Mutations in a minibinder against a DUF4843 domain-containing protein

The target was a DUF4843 domain-containing protein from unclassified Bacteroidota.

Target sequence: MKQLFIYILLLFMTVACKKIDKLTHFYLNYQTRVTIEQTDISGISFDVRSSIIPTNSDSIFTAQHTSADHVNQIILKQVSLFIVNTDSIQPGTIQSIEIYVLGEGSSDKLIAWTYHITNEMYAPFILSTTTDDLIDYLKKPQIQYRIHGELSGDQVFNIILNIETQYFSSATIVSER

Starting binder sequence: MSEEYYEEYQEIVDEAENDPDADPEELFKRAQDLWQKHFEDITDIEEILDYQEQHRDLFRLIQEHDQ

Modelled complex:
């Protein structure tokens, strides 16, 4: 009885001492500029695509002592934007913004939005963001954004947006030997 | 999240819900300033997700007041 109890206790302690995998946390940051031209506007709506953005994810994962297969999640921490050409574009010109990330062979995913933009467009404006895991998009070598929005009225000048996206990743460190 | 954050958050909510004369543009500015002050330094995933939900709820509430 006592010896069996001791063996059970020792077995329990060995199970409780299992290794805990080490985690690393790191950012993936991207900046792009998008031009809304008059030919992109239908009524008050516009729909444009960013340039293709290299993620550099594999290099970043390697530098963090991890790999794509050991990334646990990637969330969008922050999206901000501002109008670059403020001399030509007055505050309140843009009424709403929706930002989608484009998937290779999958549907576009809405990741950030606002349906009110403050009258002061000179400082970065922070958007509402999805809480969804974006690992399947960010582990790929390239991403691209689609920006859909509405203007407050007719616009005669191009609109240049600066868009900054910050992703936060949690990954398991791969043993180095 | 700090006590200061929750106090200002609640003040914005109270005005959006209870003051029909509150200026929606000022409420949006206060919400943006609150977010800028407190959000950038957060590095915990669960806390980041909580802030994202609060940002969406606050902006939606202010937008509904603007109606």
């Amino acid at each position: 009885m006592k010896q069996l109890f001791i063996y059970i206790l020792l077995l329990f302690m060995t199970v409780a001492c299992k290794k805990i995998d080490k985690l690393t946390h790191f950012y993936l940051n991207y900046q792009t500029r998008v031009t809304i031209e008059q030919t992109d506007i239908s009524g008050i709506s516009f729909d444009v695509r960013s340039s293709i953005i290299p993620t550099n994810s594999d290099s970043i994962f390697t530098a963090q002592h991890t790999s794509a297969d050991h990334v646990n999640q990637i969330i969008l921490k922050q999206v901000s934007l501002f109008i670059v050409n403020t001399d030509s574009i007055q505050p309140g010109t843009i009424q709403s913004i929706e930002i989608y990330v484009l998937g290779e062979g999958s549907s576009d995913k809405l990741i950030a939005w606002t349906y009110h933009i403050t009258n002061e467009m000179y400082a970065p404006f922070i958007l509402s963001t999805t809480t969804d895991d974006l690992i399947d998009y960010l582990k790929k070598p390239q991403i691209q954004y689609r920006i859909h929005g509405e203007l407050s009225g007719d616009q005669v000048f191009n609109i240049i947006l600066n868009i900054e996206t910050q992703y936060f990743s949690s990954a398991t460190i791969v043993s180095e030997r | 999240m700090s006590e200061e954050y929750y106090e200002e958050y609640q003040e914005i909510v109270d005005e959006a819900e209870n003051d029909p004369d509150a200026d929606p543009e000022e409420l949006f500015k206060r919400a943006q300033d609150l977010w800028q002050k407190h959000f950038e330094d957060i590095t915990d995933i669960e806390e980041i997700l909580d802030y994202q939900e609060q940002h969406r709820d606050l902006f939606r509430l202010i937008q509904e007041h603007d109606q």

All structures and effects described here were computed, and none was measured by experiment.

(1) I42H/Q52F changed binder loop residue Ile42, whose backbone hydrogen-bonded to target Lys77, and helix 3 residue Gln52, which hydrogen-bonded to target Thr129 and the Leu76 backbone and lay against Thr131. Predicted binding fell sharply. The mutant could not be placed reliably on the target. Phenylalanine cannot make the glutamine's hydrogen bonds, which may have contributed, but the two effects were not separated.

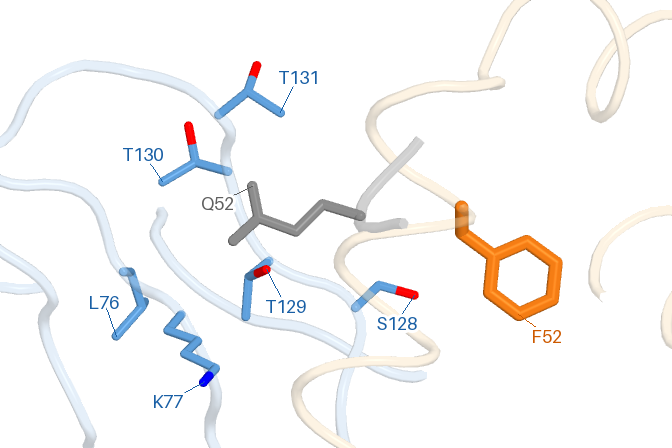
Q52F, overlaid on the earlier pose near target Leu76, Thr129 and Thr131, with the old side chain gray, the new one orange and target residues blue. Here and below, any dashes link polar atoms that lie close in one sampled model; the discussion ignores those that don't recur across predictions.

(2) Q32L replaced a helix 2 glutamine that rested on target Phe125 and Ile126 and hydrogen-bonded to the Ile126 backbone. It made the binder a weaker predicted partner. Leucine touched both residues but lacked the hydrogen bond, and binder Phe59 left target Phe125. Nonpolar contact alone was apparently insufficient here.

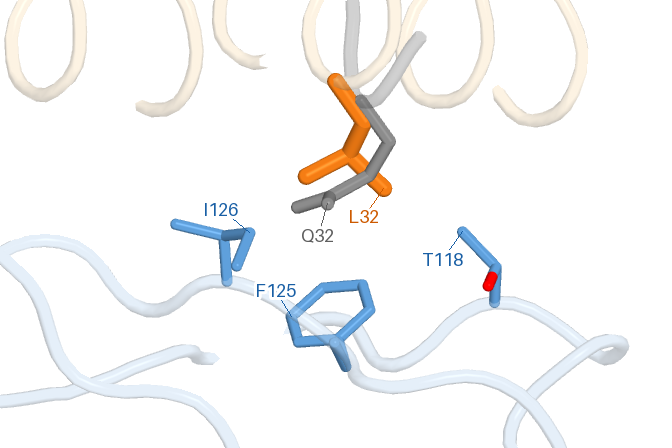
Q32L beside target Phe125 and Ile126.

(3) E25D shortened a helix 2 glutamate that hydrogen-bonded to target His116 and the Asn119 backbone and touched Thr118 and Asn119. This tended to leave predicted binding alone, and the starting design remained the running best. Aspartate kept only the His116 bond, suggesting that the longer reach added little.

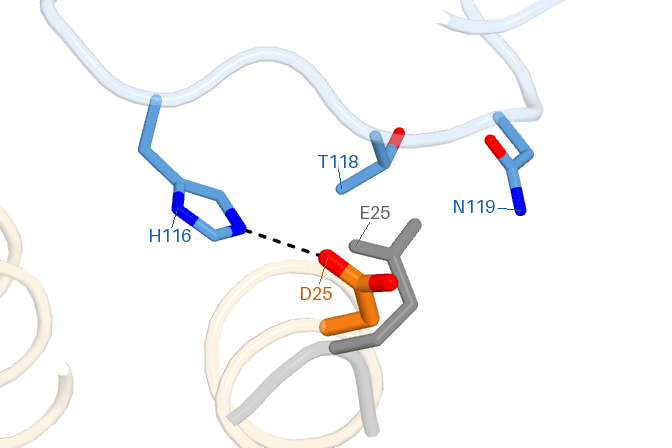
E25D with target His116, Thr118 and Asn119.

(4) I48M/L49F altered two helix 3 residues: Ile48 contacted target Ile75, Lys77 and Phe168, and Leu49 contacted Ile75 and Thr131. So edited, the binder was expected to bind much less strongly. Both replacements kept those partners, and binder Phe39 and Arg56 gained hydrogen bonds, while binder Gln63 stopped packing against target Tyr115. The contacts did not explain so large a drop.

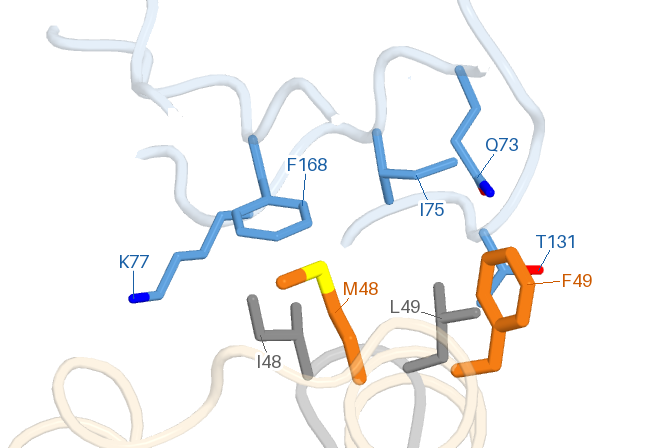
I48M/L49F facing target Ile75, Lys77, Thr131 and Phe168.

(5) Q32F put an aromatic ring in place of the glutamine bonded to the target Ile126 backbone. Modelled binding went down steeply. The ring met target Phe125 and Ile126 without that bond, and binder Ile45, His55 and Phe59 each lost a contact. Its bulk may have shifted the binder, compounding the polar loss seen with leucine.

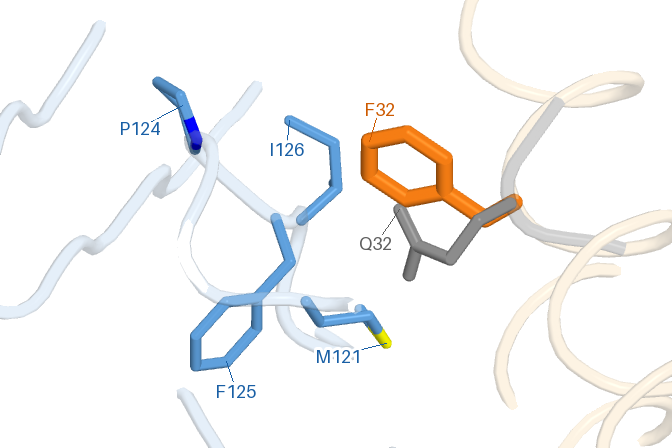
Q32F near target Pro124, Phe125 and Ile126.

(6) I48V removed one carbon from the isoleucine set against target Ile75, Lys77 and Phe168. It made computed binding worse. Valine reached the same residues and binder Arg56 gained a hydrogen bond, but binder Lys29 lost its salt bridge to target Glu120, and binder Gln52 and Gln63 each lost a hydrogen bond. A looser fit may have altered how the helices sat.

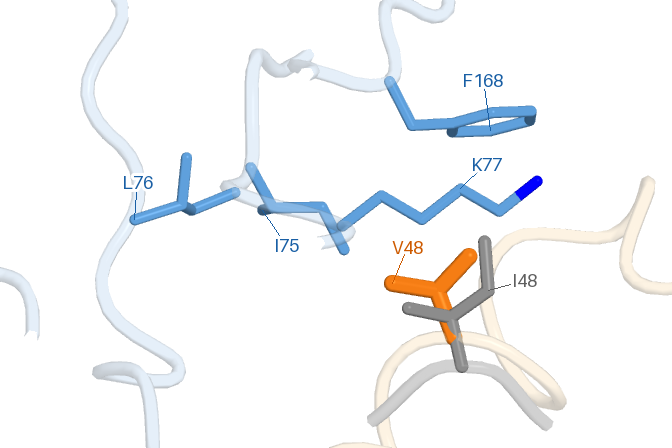
I48V facing target Ile75, Lys77 and Phe168.

(7) F28L/L49D changed Phe28 in helix 2, which lay against target His116, and Leu49, which covered target Ile75 and Thr131. The pair greatly worsened predicted binding. No dependable bound arrangement emerged. Placing a charge against nonpolar Ile75 was a plausible cause, although neither mutation was tested alone.

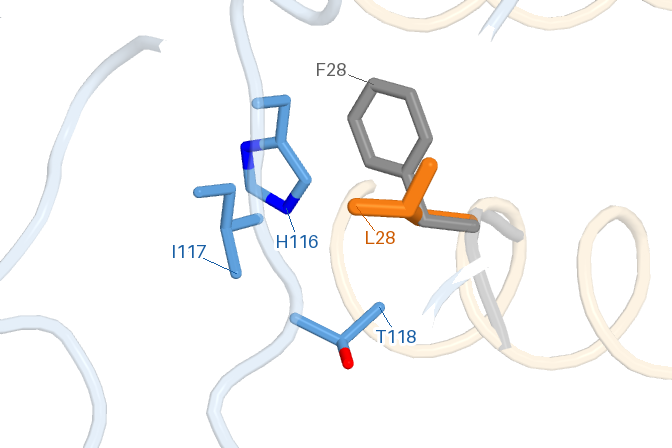
F28L, overlaid on the earlier pose near target His116, Ile117 and Thr118.

(8) Q32R introduced a long, positive side chain where glutamine had touched target Phe125 and bonded to the Ile126 backbone. With this mutation, the binder was predicted to bind less strongly. Arginine touched Phe125 and formed a salt bridge with target Glu120 but left Ile126, and binder His55 and Phe59 lost contacts. The charge pair apparently could not replace the backbone bond.

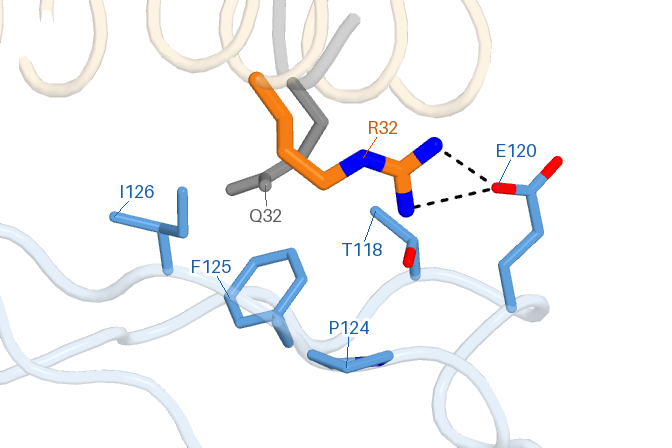
Q32R with target Glu120, Phe125 and Ile126.

(9) I48L substituted an isomer for the isoleucine contacting target Ile75, Lys77 and Phe168. Predicted binding dropped markedly. Leucine retained those partners, while binder Glu25 left target Thr118 and binder Gln63 lost its bond to the Tyr115 backbone. Together with the valine result, this suggested that the site required isoleucine's particular size and branching.

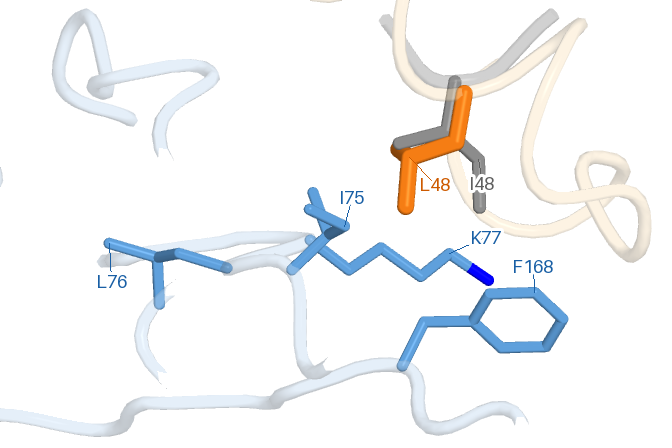
I48L facing target Ile75, Lys77 and Phe168.

(10) F28M exchanged the helix 2 ring lying against target His116 for a flexible, nonpolar chain. It improved predicted binding, and this mutant became the running best. Methionine contacted target Phe125 instead. The backbone of binder Phe39 gained a hydrogen bond to target Lys77, while binder Glu25 lost its bond to His116. Methionine probably adapted to this target loop more easily than the rigid ring.

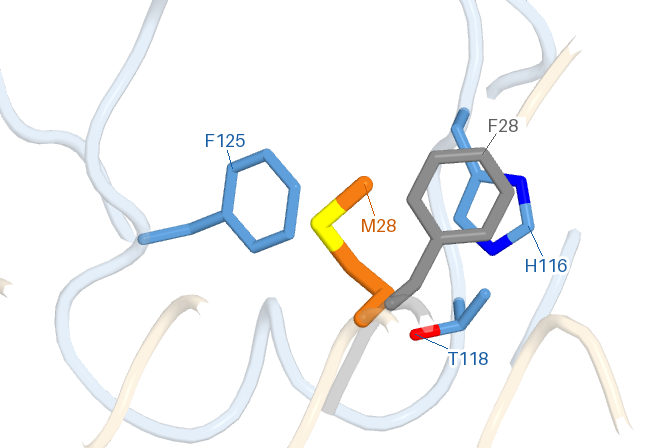
F28M among target His116, Thr118 and Phe125.

(11) K29R/T43D, made on the F28M design, changed Lys29 in helix 2, which now only grazed target Glu120, and loop residue Thr43, which was in marginal contact with target Tyr27 and Phe168. The pair raised modelled binding and was carried forward. Both new side chains remained peripheral. Hydrogen bonds appeared from the binder Ile42 backbone to target Tyr27, binder Tyr51 to target Gln78, and binder Arg56 to the target Thr129 backbone, although Arg56 left Ser128. The benefit was possibly indirect and could not be assigned to either mutation.

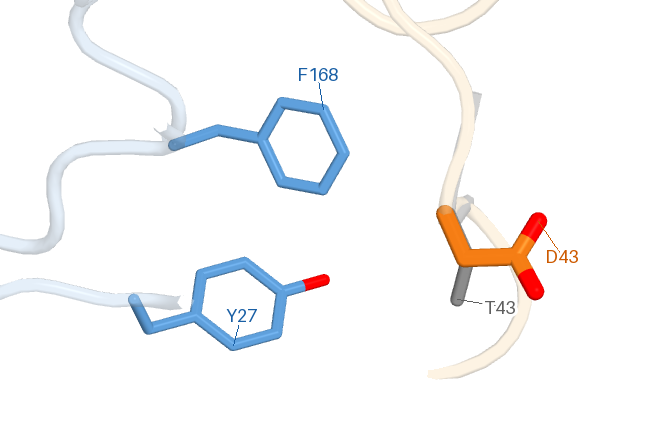
T43D near target Tyr27 and Phe168.

(12) Q32L was repeated on the new running best, where Gln32 still touched target Phe125 and Ile126 and bonded to the Ile126 backbone. The edited binder was expected to bind far less strongly. This time no reliable complex was obtained, supporting the inference that the glutamine's hydrogen bond helped position helix 2.

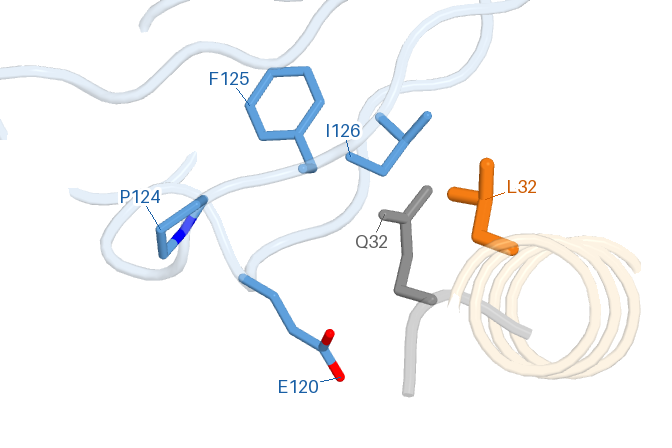
Q32L near target Glu120, Phe125 and Ile126.

(13) Q52L replaced the helix 3 glutamine that now hydrogen-bonded to the backbones of target Leu76 and Thr130 and touched Thr131. Computed binding declined severely. The mutant's position on the target was uncertain. Like phenylalanine earlier, leucine offered no polar side-chain atoms and would probably have left target backbone groups without partners.

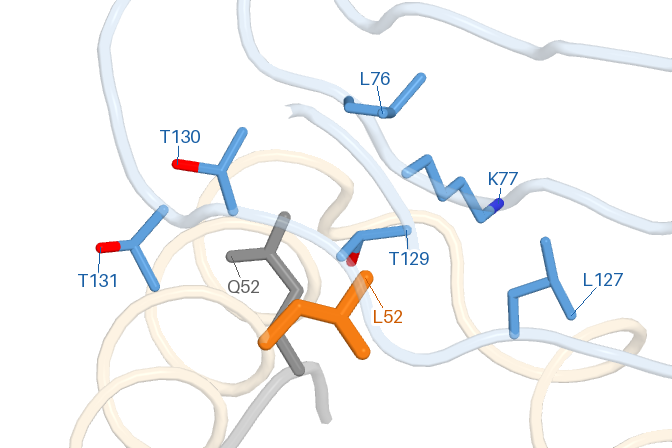
Q52L, overlaid on the earlier pose near target Leu76, Thr130 and Thr131.

(14) I42D placed an acid at the loop position whose backbone bonded to target Tyr27 and Lys77. It made predicted binding much worse. Only the Lys77 bond survived. Binder Phe39 traded its hydrogen bond to Lys77 for packing, and both it and binder Tyr51 lost contact with target Gln78, although binder Arg29 gained a salt bridge to target Glu120. Since Ile42 bonded through its backbone, its side chain may have served to shape the loop.

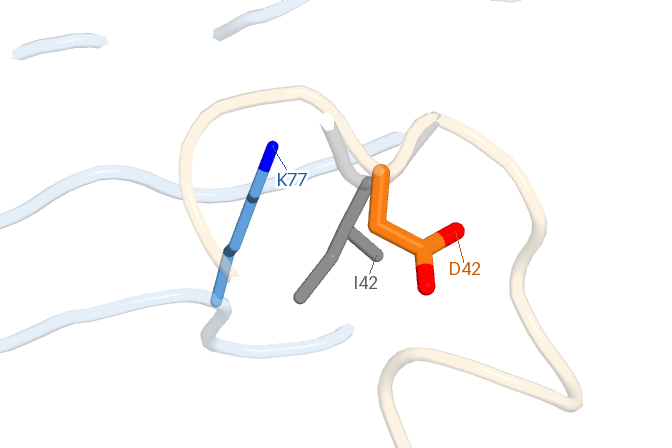
I42D beside target Lys77.

(15) I42R put the opposite charge at the same loop position, next to target Tyr27 and Lys77. This worsened predicted binding, though less than aspartate had. The backbone again kept its Lys77 bond and lost Tyr27, and the Gln78 contacts disappeared, while binder Met28 and Glu40 gained contacts. That both charges were unfavorable suggested a need for isoleucine's nonpolar side chain.

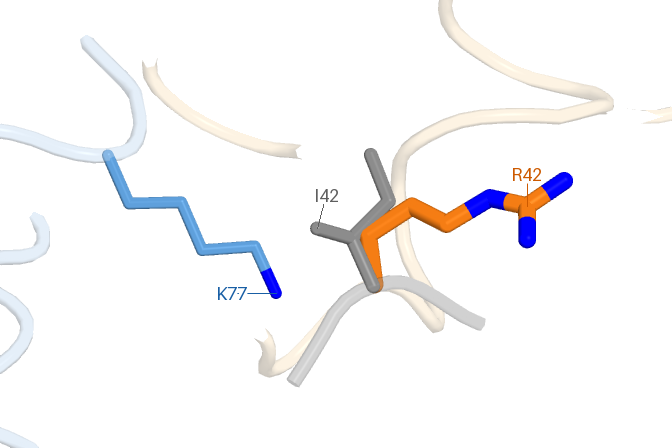
I42R beside target Lys77.

(16) W35I reduced a bulky helix 2 tryptophan that leaned on target Ile126. With this mutation, the binder was predicted to bind more strongly, and it became the running best. Isoleucine kept the Ile126 contact. Binder Phe39 moved its packing from target Gln78 to Lys77, the binder Glu40 backbone bonded to Lys77, and binder Asp43 settled against target Phe168. The hydrogen bonds to target Tyr27 and Gln78 were lost, so they were apparently dispensable. The smaller side chain may have let the neighboring binder loop fit more closely.

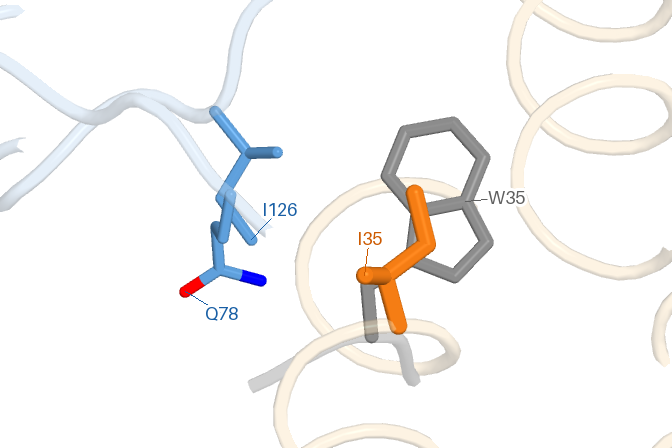
W35I with target Gln78 and Ile126.

The best design overall carried F28M/K29R/W35I/T43D. Its interface was modelled with confidence, and its predicted binding was far better than that of the starting design.

Final binder sequence: MSEEYYEEYQEIVDEAENDPDADPEELMRRAQDLIQKHFEDIDDIEEILDYQEQHRDLFRLIQEHDQ

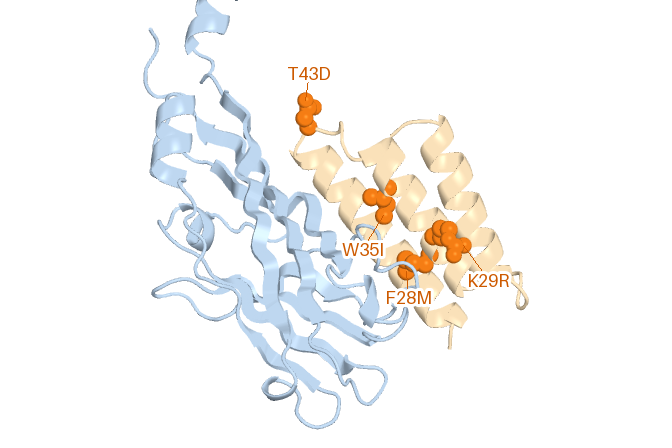
The final complex, with the target pale blue, the binder pale orange and the side chains that differ from the start shown as orange spheres.

For this target, the predictions favored two binder glutamines that hydrogen-bonded to exposed target backbone: Gln32 at Ile126, and Gln52 at Leu76 and its neighbors. They also favored a closely fitted nonpolar patch, with binder Ile48 against target Ile75, Lys77 and Phe168, flanked by binder Ile45 and Leu49, although Ile45 was never varied and Leu49 only in pairs. The binder loop, which held target Lys77 through backbone bonds, did best with isoleucine at 42. Near target Phe125 and Ile126, methionine at 28 and isoleucine at 35 were preferred to the original aromatic residues. Binder Arg29 and Asp43 were favorable as a pair, and position 25 accepted either acid. The predictions argued against nonpolar replacements for either glutamine, arginine at 32, a charge at 42, and even conservative substitutions at 48.